Mutating a minibinder against a LexA repressor DNA-binding domain-containing protein

The target is a LexA repressor DNA-binding domain-containing protein from Gemmatimonadota.

Target sequence: MFEMNEVQSTVSEMQRNTFLRRIAEVSQEDPNRWVPVGIIGEELGLPYEVALAIVDRLREEGFVRRGGGGRLEPPHGPRVHILPQGVEHLRALDEGQNG

Starting binder sequence: NLLLIYEKIAKLFRKKILEAEDEYYERAKREREKNPNLPPPGPPPGPPGSPGPPEDEDYYPPPPNFPPPGPYLYYLYSKYWKMREKLKRLLAAQ

In silico complex, binder last:
């Protein structure tokens, strides 16, 4: 459950989906391409802590997997690659759009 | 005005980093097409002192003669990012 972390519970669904979509775009949906999450957060105008919280949520949901090659300090952050479940989630969102 | 300059420079560095990483992965793709037994590349190495291997993935070092992007670009971006953040705090304290 998400009750244990108020910061994580305040990450909006919209922010999470926008972040995941940008990860998918940068990686070209290729799981062999790792994406630096600090750069994504900066592109989206998010504070660093918020970007990390979104990535932690995406990891918990199985949409991305964390890798090496990053720092924990701003502006770098860890690197992730998108998982098939993450791509499927984005596609379901697009199909569910009421327009 | 100075904040706007730092933001433009930071944006340029982010673009250059993503371009360099894209070139790294395109080179890896071409090398794997020539030699299908090569493993997929790992993430580009970060600056010295970067965190160790990923929790969930094996680290795949790049093949010989397949240079990763240099750490210099990441270092410069970090410097500009920090200057921009310091300026933001100074302006907020005004």
């Amino acid at each position: 459950m998400f009750e244990m972390n108020e910061v994580q519970s305040t990450v909006s669904e919209m922010q999470r989906n926008t972040f995941l979509r940008r990860i998918a775009e940068v990686s070209q949906e290729d799981p062999n391409r790792w994406v630096p999450v600090g750069i994504i957060g900066e592109e989206l105008g998010l504070p660093y802590e918020v970007a990390l919280a979104i990535v932690d949520r995406l990891r918990e949901e199985g949409f991305v997997r964390r890798g090496g090659g990053g720092r924990l300090e701003p502006p770098h952050g860890p690197r992730v690659h998108i998982l098939p479940q993450g791509v499927e989630h984005l596609r379901a969102l697009d199909e569910g759009q009421n327009g | 005005n100075l904040l706007l300059i730092y933001e433009k420079i930071a944006k340029l560095f982010r673009k250059k980093i993503l371009e360099a990483e894209d070139e790294y992965y395109e080179r890896a793709k071409r090398e794997r097409e020539k030699n299908p037994n090569l493993p997929p590349p790992g993430p580009p190495p970060g600056p010295p002192g970067s965190p160790g291997p990923p929790e969930d993935e094996d680290y795949y070092p790049p093949p010989p003669n397949f240079p990763p992007p240099g750490p210099y670009l990441y270092y410069l971006y970090s410097k500009y990012w920090k200057m921009r953040e310091k300026l933001k705090r100074l302006l907020a304290a005004q």

All structures and binding changes here are computational predictions, not experimental observations.

Problem: Binder loop residue P41 grazes target N32 and W34, while P43 rests against target W34, G68 and R79. What does P41Q/P43W do?

Solution: It is predicted to weaken binding greatly, and the starting design remains the running best. The mutant has no reliable pose. Tryptophan may be too bulky here, or losing two prolines may loosen the loop.

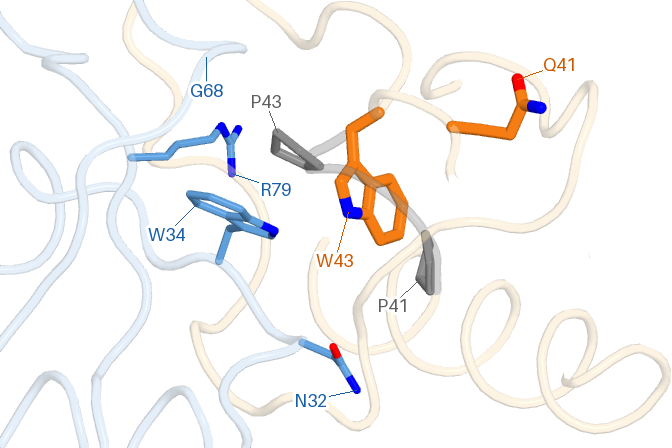
P41Q/P43W on the earlier pose near target N32, W34, G68 and R79, with old side chains gray, new ones orange and target residues blue. These views use one predicted model apiece and draw its polar contacts as dashes; only those that persist from model to model count as bonds in the text.

Problem: E26, in the binder's first helix, forms a salt bridge with target R33, and loop residue S50 brushes target G70 and R71. How does E26R/S50P fare?

Solution: Predicted binding is weaker. The pose shifts, P50 meets target E73, and R26 finds no lasting partner. The new loop contacts probably cannot repay the lost charge pair.

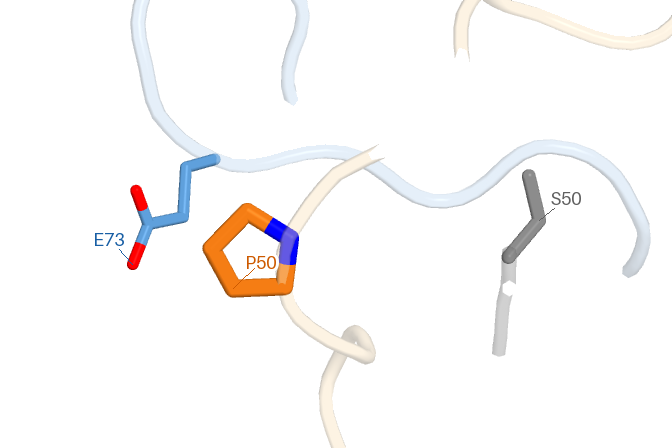
S50P near target E73, with the old binder laid onto the new pose.

Problem: Binder Y25 lies against target R33 and W34 and hydrogen-bonds to the W34 backbone. Binder P44 skims target G69 and R79. What follows from Y25T/P44L?

Solution: Predicted binding is about the same, so the running best stands. T25 touches target N32, and L44 stays peripheral. New contacts from binder K29 and P41 may offset those lost at binder positions 14, 22 and 25.

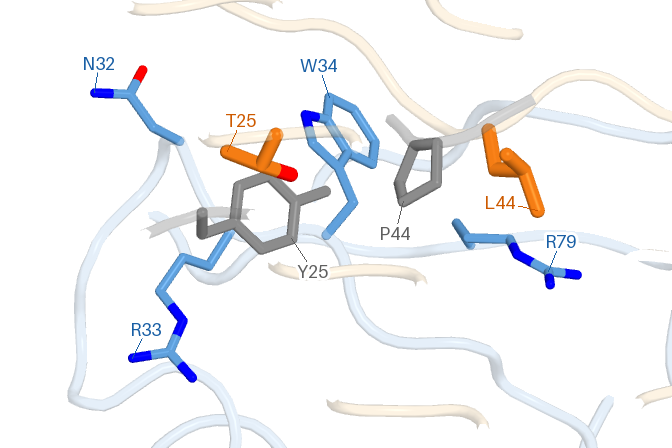
Y25T/P44L with target N32, R33, W34 and R79.

Problem: E21, in the binder's first helix, touches target P36 and pairs with target R79, which binder P44 only skims. What does E21Y/P44E do?

Solution: The mutant is roughly level by the score and is not kept. In a shifted pose, Y21 still touches target P36, E44 has no stable contact, and binder Y77 reaches target I39. Added packing may balance the missing salt bridge.

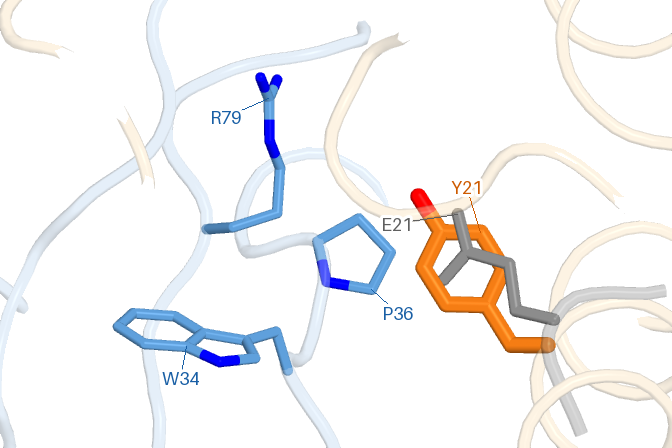
E21Y with target W34, P36 and R79.

Problem: Binder P43 sits against target W34, G68 and R79, while loop residue E55 has no regular partner. How does P43Y/E55R fare?

Solution: Predicted binding is much weaker, with no dependable pose. As with tryptophan, an aromatic ring may fit poorly in this proline's place, though the charge reversal could also contribute.

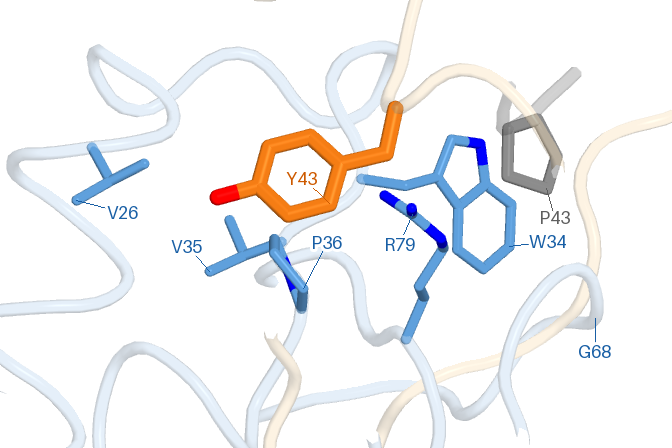
P43Y on the earlier pose, near target W34, P36, G68 and R79.

Problem: Binder I17, in the first helix, contacts target I39, and binder E57, in the loop, contacts target R65. What is the effect of I17F/E57Q?

Solution: The pair is predicted to weaken binding. F17 touches target I39 and H76, and Q57 moves to target G67. Binder L18 and D22 lose contacts, suggesting that the larger ring nudges the helix. Removing an acid near target R65 may also hurt.

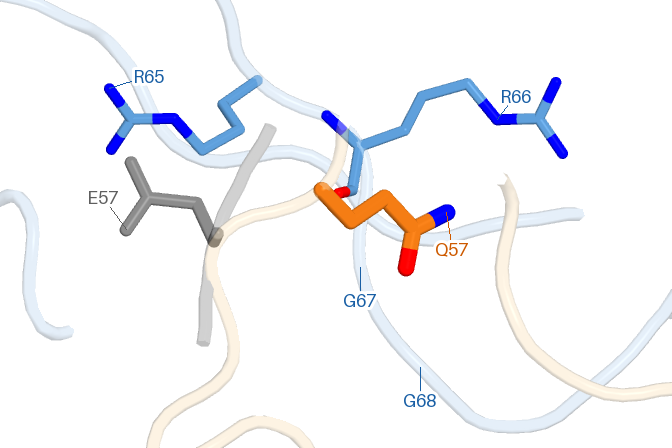
E57Q near target R65, R66 and G67, with the old binder laid onto the new pose.

Problem: Binder R14 leans on target I39 and pairs with target E42. Binder D22 hydrogen-bonds to target Q28 and pairs with target R33. What does R14L/D22E do?

Solution: The mutant is far inferior by the score and cannot be placed with confidence. Leucine cannot form a salt bridge and glutamate lengthens the acid, so two anchors of the first helix may be disturbed together.

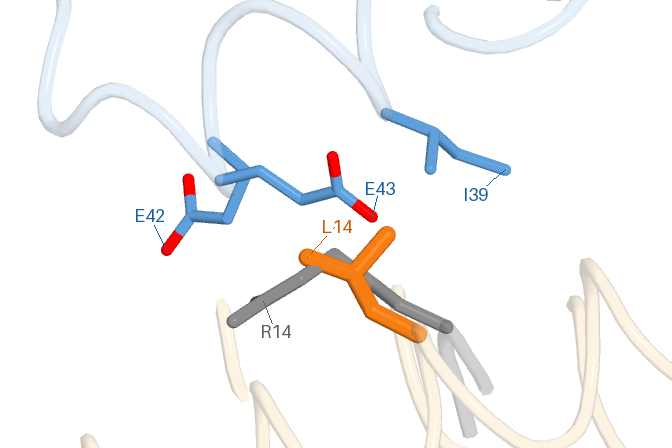
R14L with target I39, E42 and E43.

Problem: Binder E55 makes no lasting contact, and binder E57 touches target R65. What follows from E55P/E57P?

Solution: Predicted binding is much weaker, and no reliable pose emerges. The prolines may force an unsuitable loop shape, and they remove negative charge near target arginines.

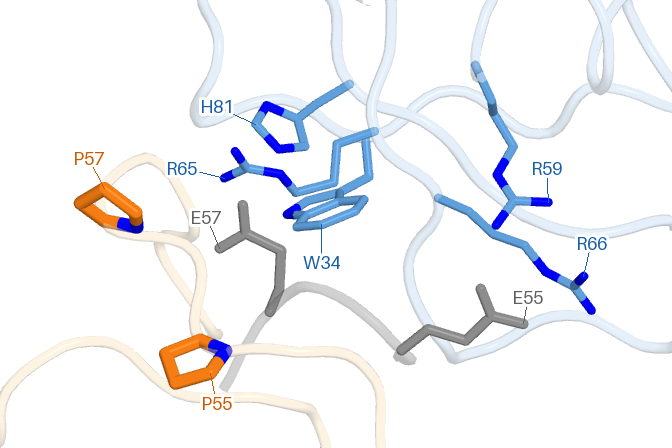
E55P/E57P on the earlier pose, near target R59, R65 and R66.

Problem: Binder E21 contacts target P36 and R79. W81, in the binder's second helix, hydrogen-bonds to target E42 and lies against target P74 and P75. How does E21Y/W81E fare?

Solution: It is predicted to strengthen binding and becomes the running best. E81 hydrogen-bonds to target H76, while Y21 and the binder's P44 backbone hydrogen-bond to target R79. Binder Y80 gains contact with target I39, although binder R14 loses its salt bridge. Since the earlier mutant with E21Y was level, W81E is the likelier contributor, but it is not tested alone.

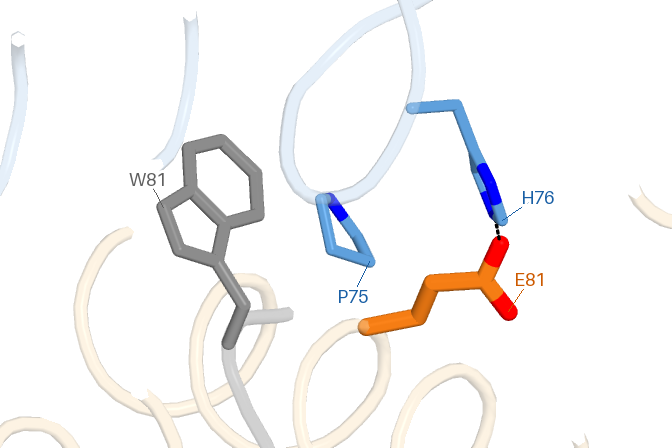
W81E near target P75 and H76, with the old binder laid onto the new pose.

Problem: Binder Y21 now touches target P36 and bonds to target R79, and binder P54 grazes target G69 and G70. What does Y21G/P54S do?

Solution: Predicted binding is weaker. Neither new residue holds the target, and binder D56 loses its salt bridge with target R66. Glycine removes a contacting side chain and may destabilize the helix, while serine may slacken the loop.

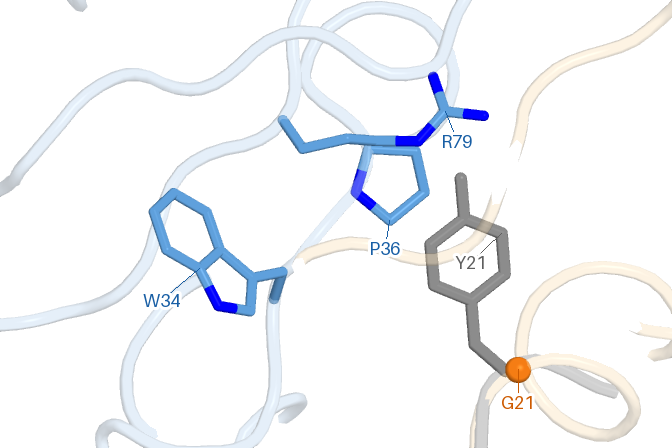
Y21G with target W34, P36 and R79.

Problem: Binder R14 lies across target I39, E42 and E43, and binder P43 against target W34 and R79. What is the effect of R14Y/P43L?

Solution: The mutations are predicted to weaken binding sharply, leaving no trustworthy pose. Replacing P43 again accompanies this result, hinting that its compact, rigid ring matters, though the lost arginine may share the blame.

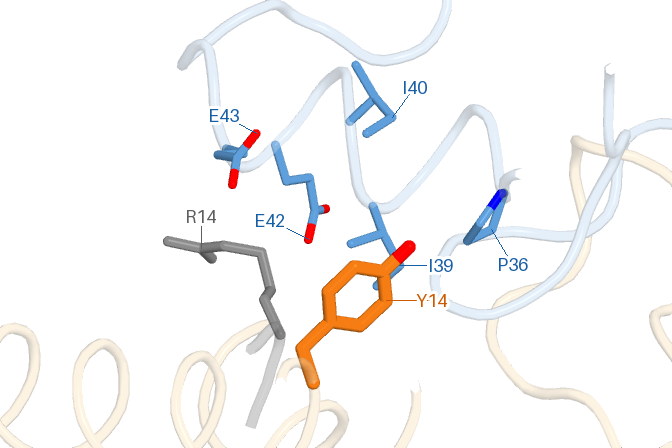
R14Y on the earlier pose, near target I39, E42 and E43.

Problem: Binder R14 contacts target I39, E42 and E43, and loop residue Y59 rests on target W34. How does R14F/Y59W fare?

Solution: It is inferior by the score. F14 keeps the same neighbors, W59 moves to target G68 and G69, and binder Y60 takes over at target W34. A neutral ring probably suits the two target glutamates less well than arginine, though the loop rearrangement could also matter.

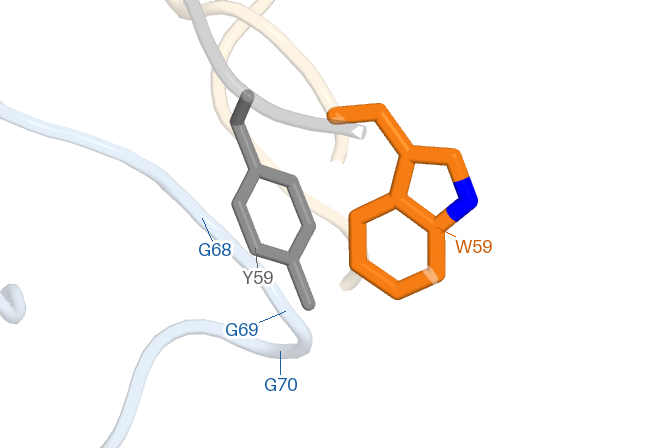
Y59W near target G68, G69 and G70, with the old binder laid onto the new pose.

Problem: Binder Y21 contacts target P36 and R79, whereas loop residue F66 has no steady partner. What follows from Y21E/F66Y?

Solution: Predicted binding is stronger, and this mutant, still carrying E81, becomes the running best. The restored E21 forms a salt bridge with target R79, which also gains a hydrogen bond with binder Y77. That network may outweigh binder K29 approaching the like-charged target R33. Y66 makes no stable contact, so any role it has is unexplained.

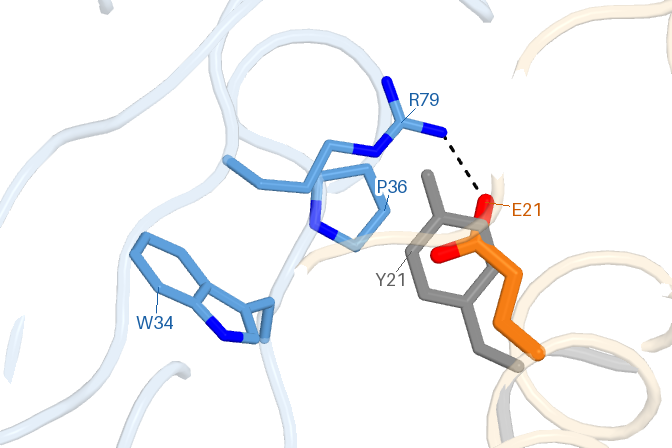
Y21E with target W34, P36 and R79.

Problem: Binder E21 and E26 form salt bridges with target R79 and R33, respectively. What does E21D/E26R do?

Solution: It is predicted to weaken binding. D21 preserves its bridge, but R26 only brushes target R33. Both mutants containing E26R fall behind, which suggests that this position needs an acid.

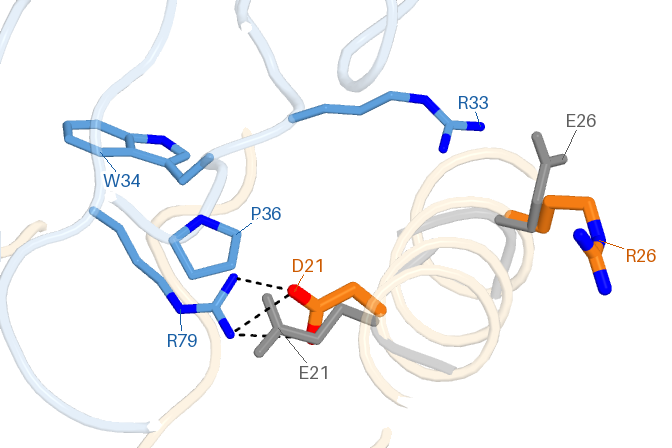
E21D/E26R with target R33, W34, P36 and R79.

Problem: Binder D22 engages target Q28 and R33. Binder Y77, in the second helix, lies against target P75 and H76 and hydrogen-bonds to target R79. How does D22E/Y77R fare?

Solution: The mutant is inferior by the score. E22 keeps its hydrogen bond but loses the salt bridge. R77 retains the packing but puts positive charge beside target R79. Both changes plausibly worsen the charge match.

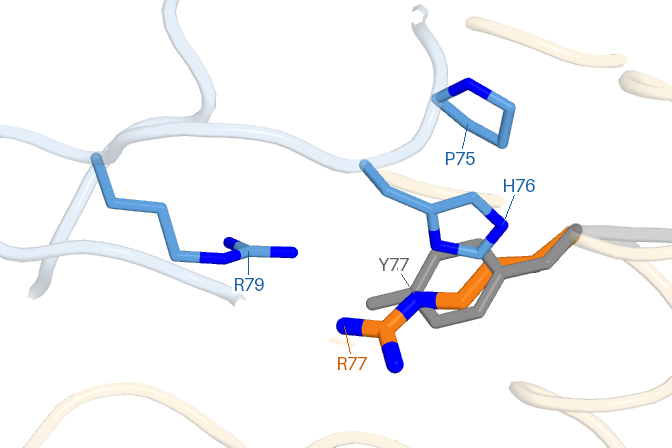
Y77R with target P75, H76 and R79.

Problem: In the binder's loop, G42 grazes target W34 and P54 rests on target G69. What is the effect of G42P/P54G?

Solution: Predicted binding is far weaker. Neither new residue keeps a contact, binder Y25 loses its packing against target W34, and binder E81 nears the like-charged target E42. Changing where the loop is stiff or flexible may disturb the wider interface.

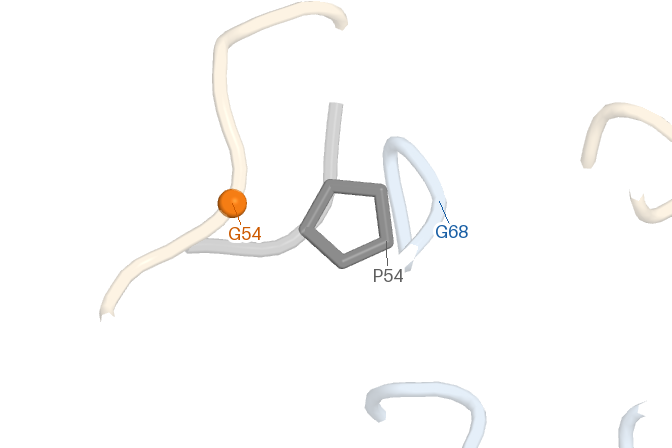
P54G near target G68, with the old binder laid onto the new pose.

Problem: Binder R14 spans target I39, E42 and E43. Binder E81 touches target P75 and hydrogen-bonds to target H76. What does R14K/E81K do?

Solution: It is predicted to weaken binding greatly. K14 forms a salt bridge with target E42 but leaves target E43, and K81 merely skims target E73. Binder Y80 and R84 also lose contacts. Because lysine conserves the charge at position 14, the reversal at 81 is the likelier cause.

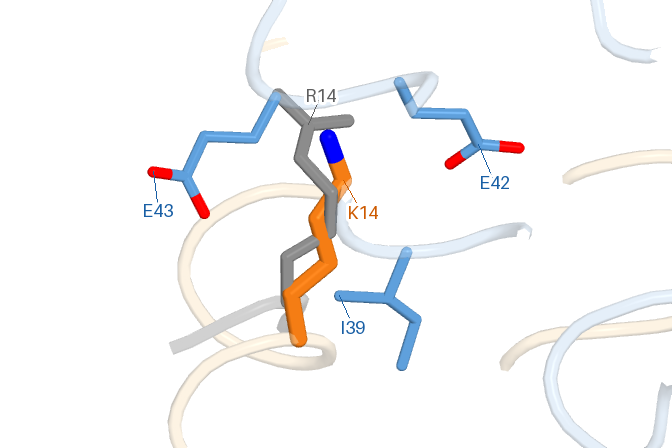
R14K with target I39, E42 and E43.

The best design overall comes from the Y21E/F66Y mutant. It differs from the start only by F66Y/W81E, is far superior to it by the score, and has a confidently predicted interface.

Final binder sequence: NLLLIYEKIAKLFRKKILEAEDEYYERAKREREKNPNLPPPGPPPGPPGSPGPPEDEDYYPPPPNYPPPGPYLYYLYSKYEKMREKLKRLLAAQ

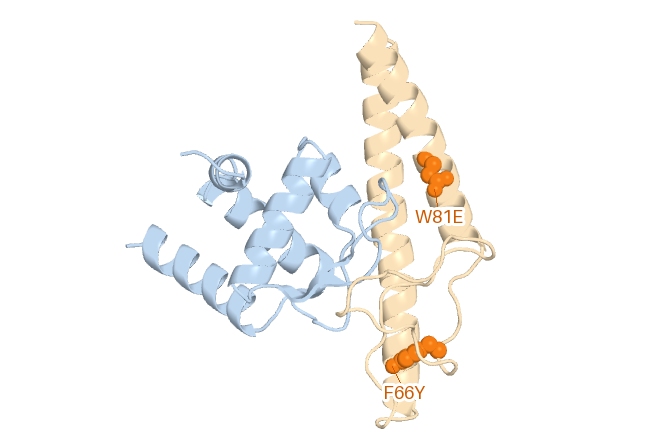
The final complex, with the target pale blue, the binder pale orange and the F66Y/W81E side chains as orange spheres.

The predictions favor a first helix with aliphatic I17 and L18 against target I39, aromatic Y25 against target R33 and W34, and arginine at 14 beside target E42 and E43. Acids meet the target's arginines: binder E21 pairs with target R79, and binder D22 and E26 with target R33. In the loop, they favor proline at 43 against target W34, and acids at 56 and 58 for target R66 and R59. In the second helix, they favor tyrosines at 77 and 80 around target P75, glutamate at 81 for target H76, and arginine at 84 for target E42 and E73.

Because the mutations come in pairs, individual preferences remain inferences. With that caution, the predictions argue against positive charge at binder positions 26, 77 and 81, neutral residues at 14, glycine at 21, a longer acid at 22, larger side chains at 43, and rearranging the prolines that shape the loop.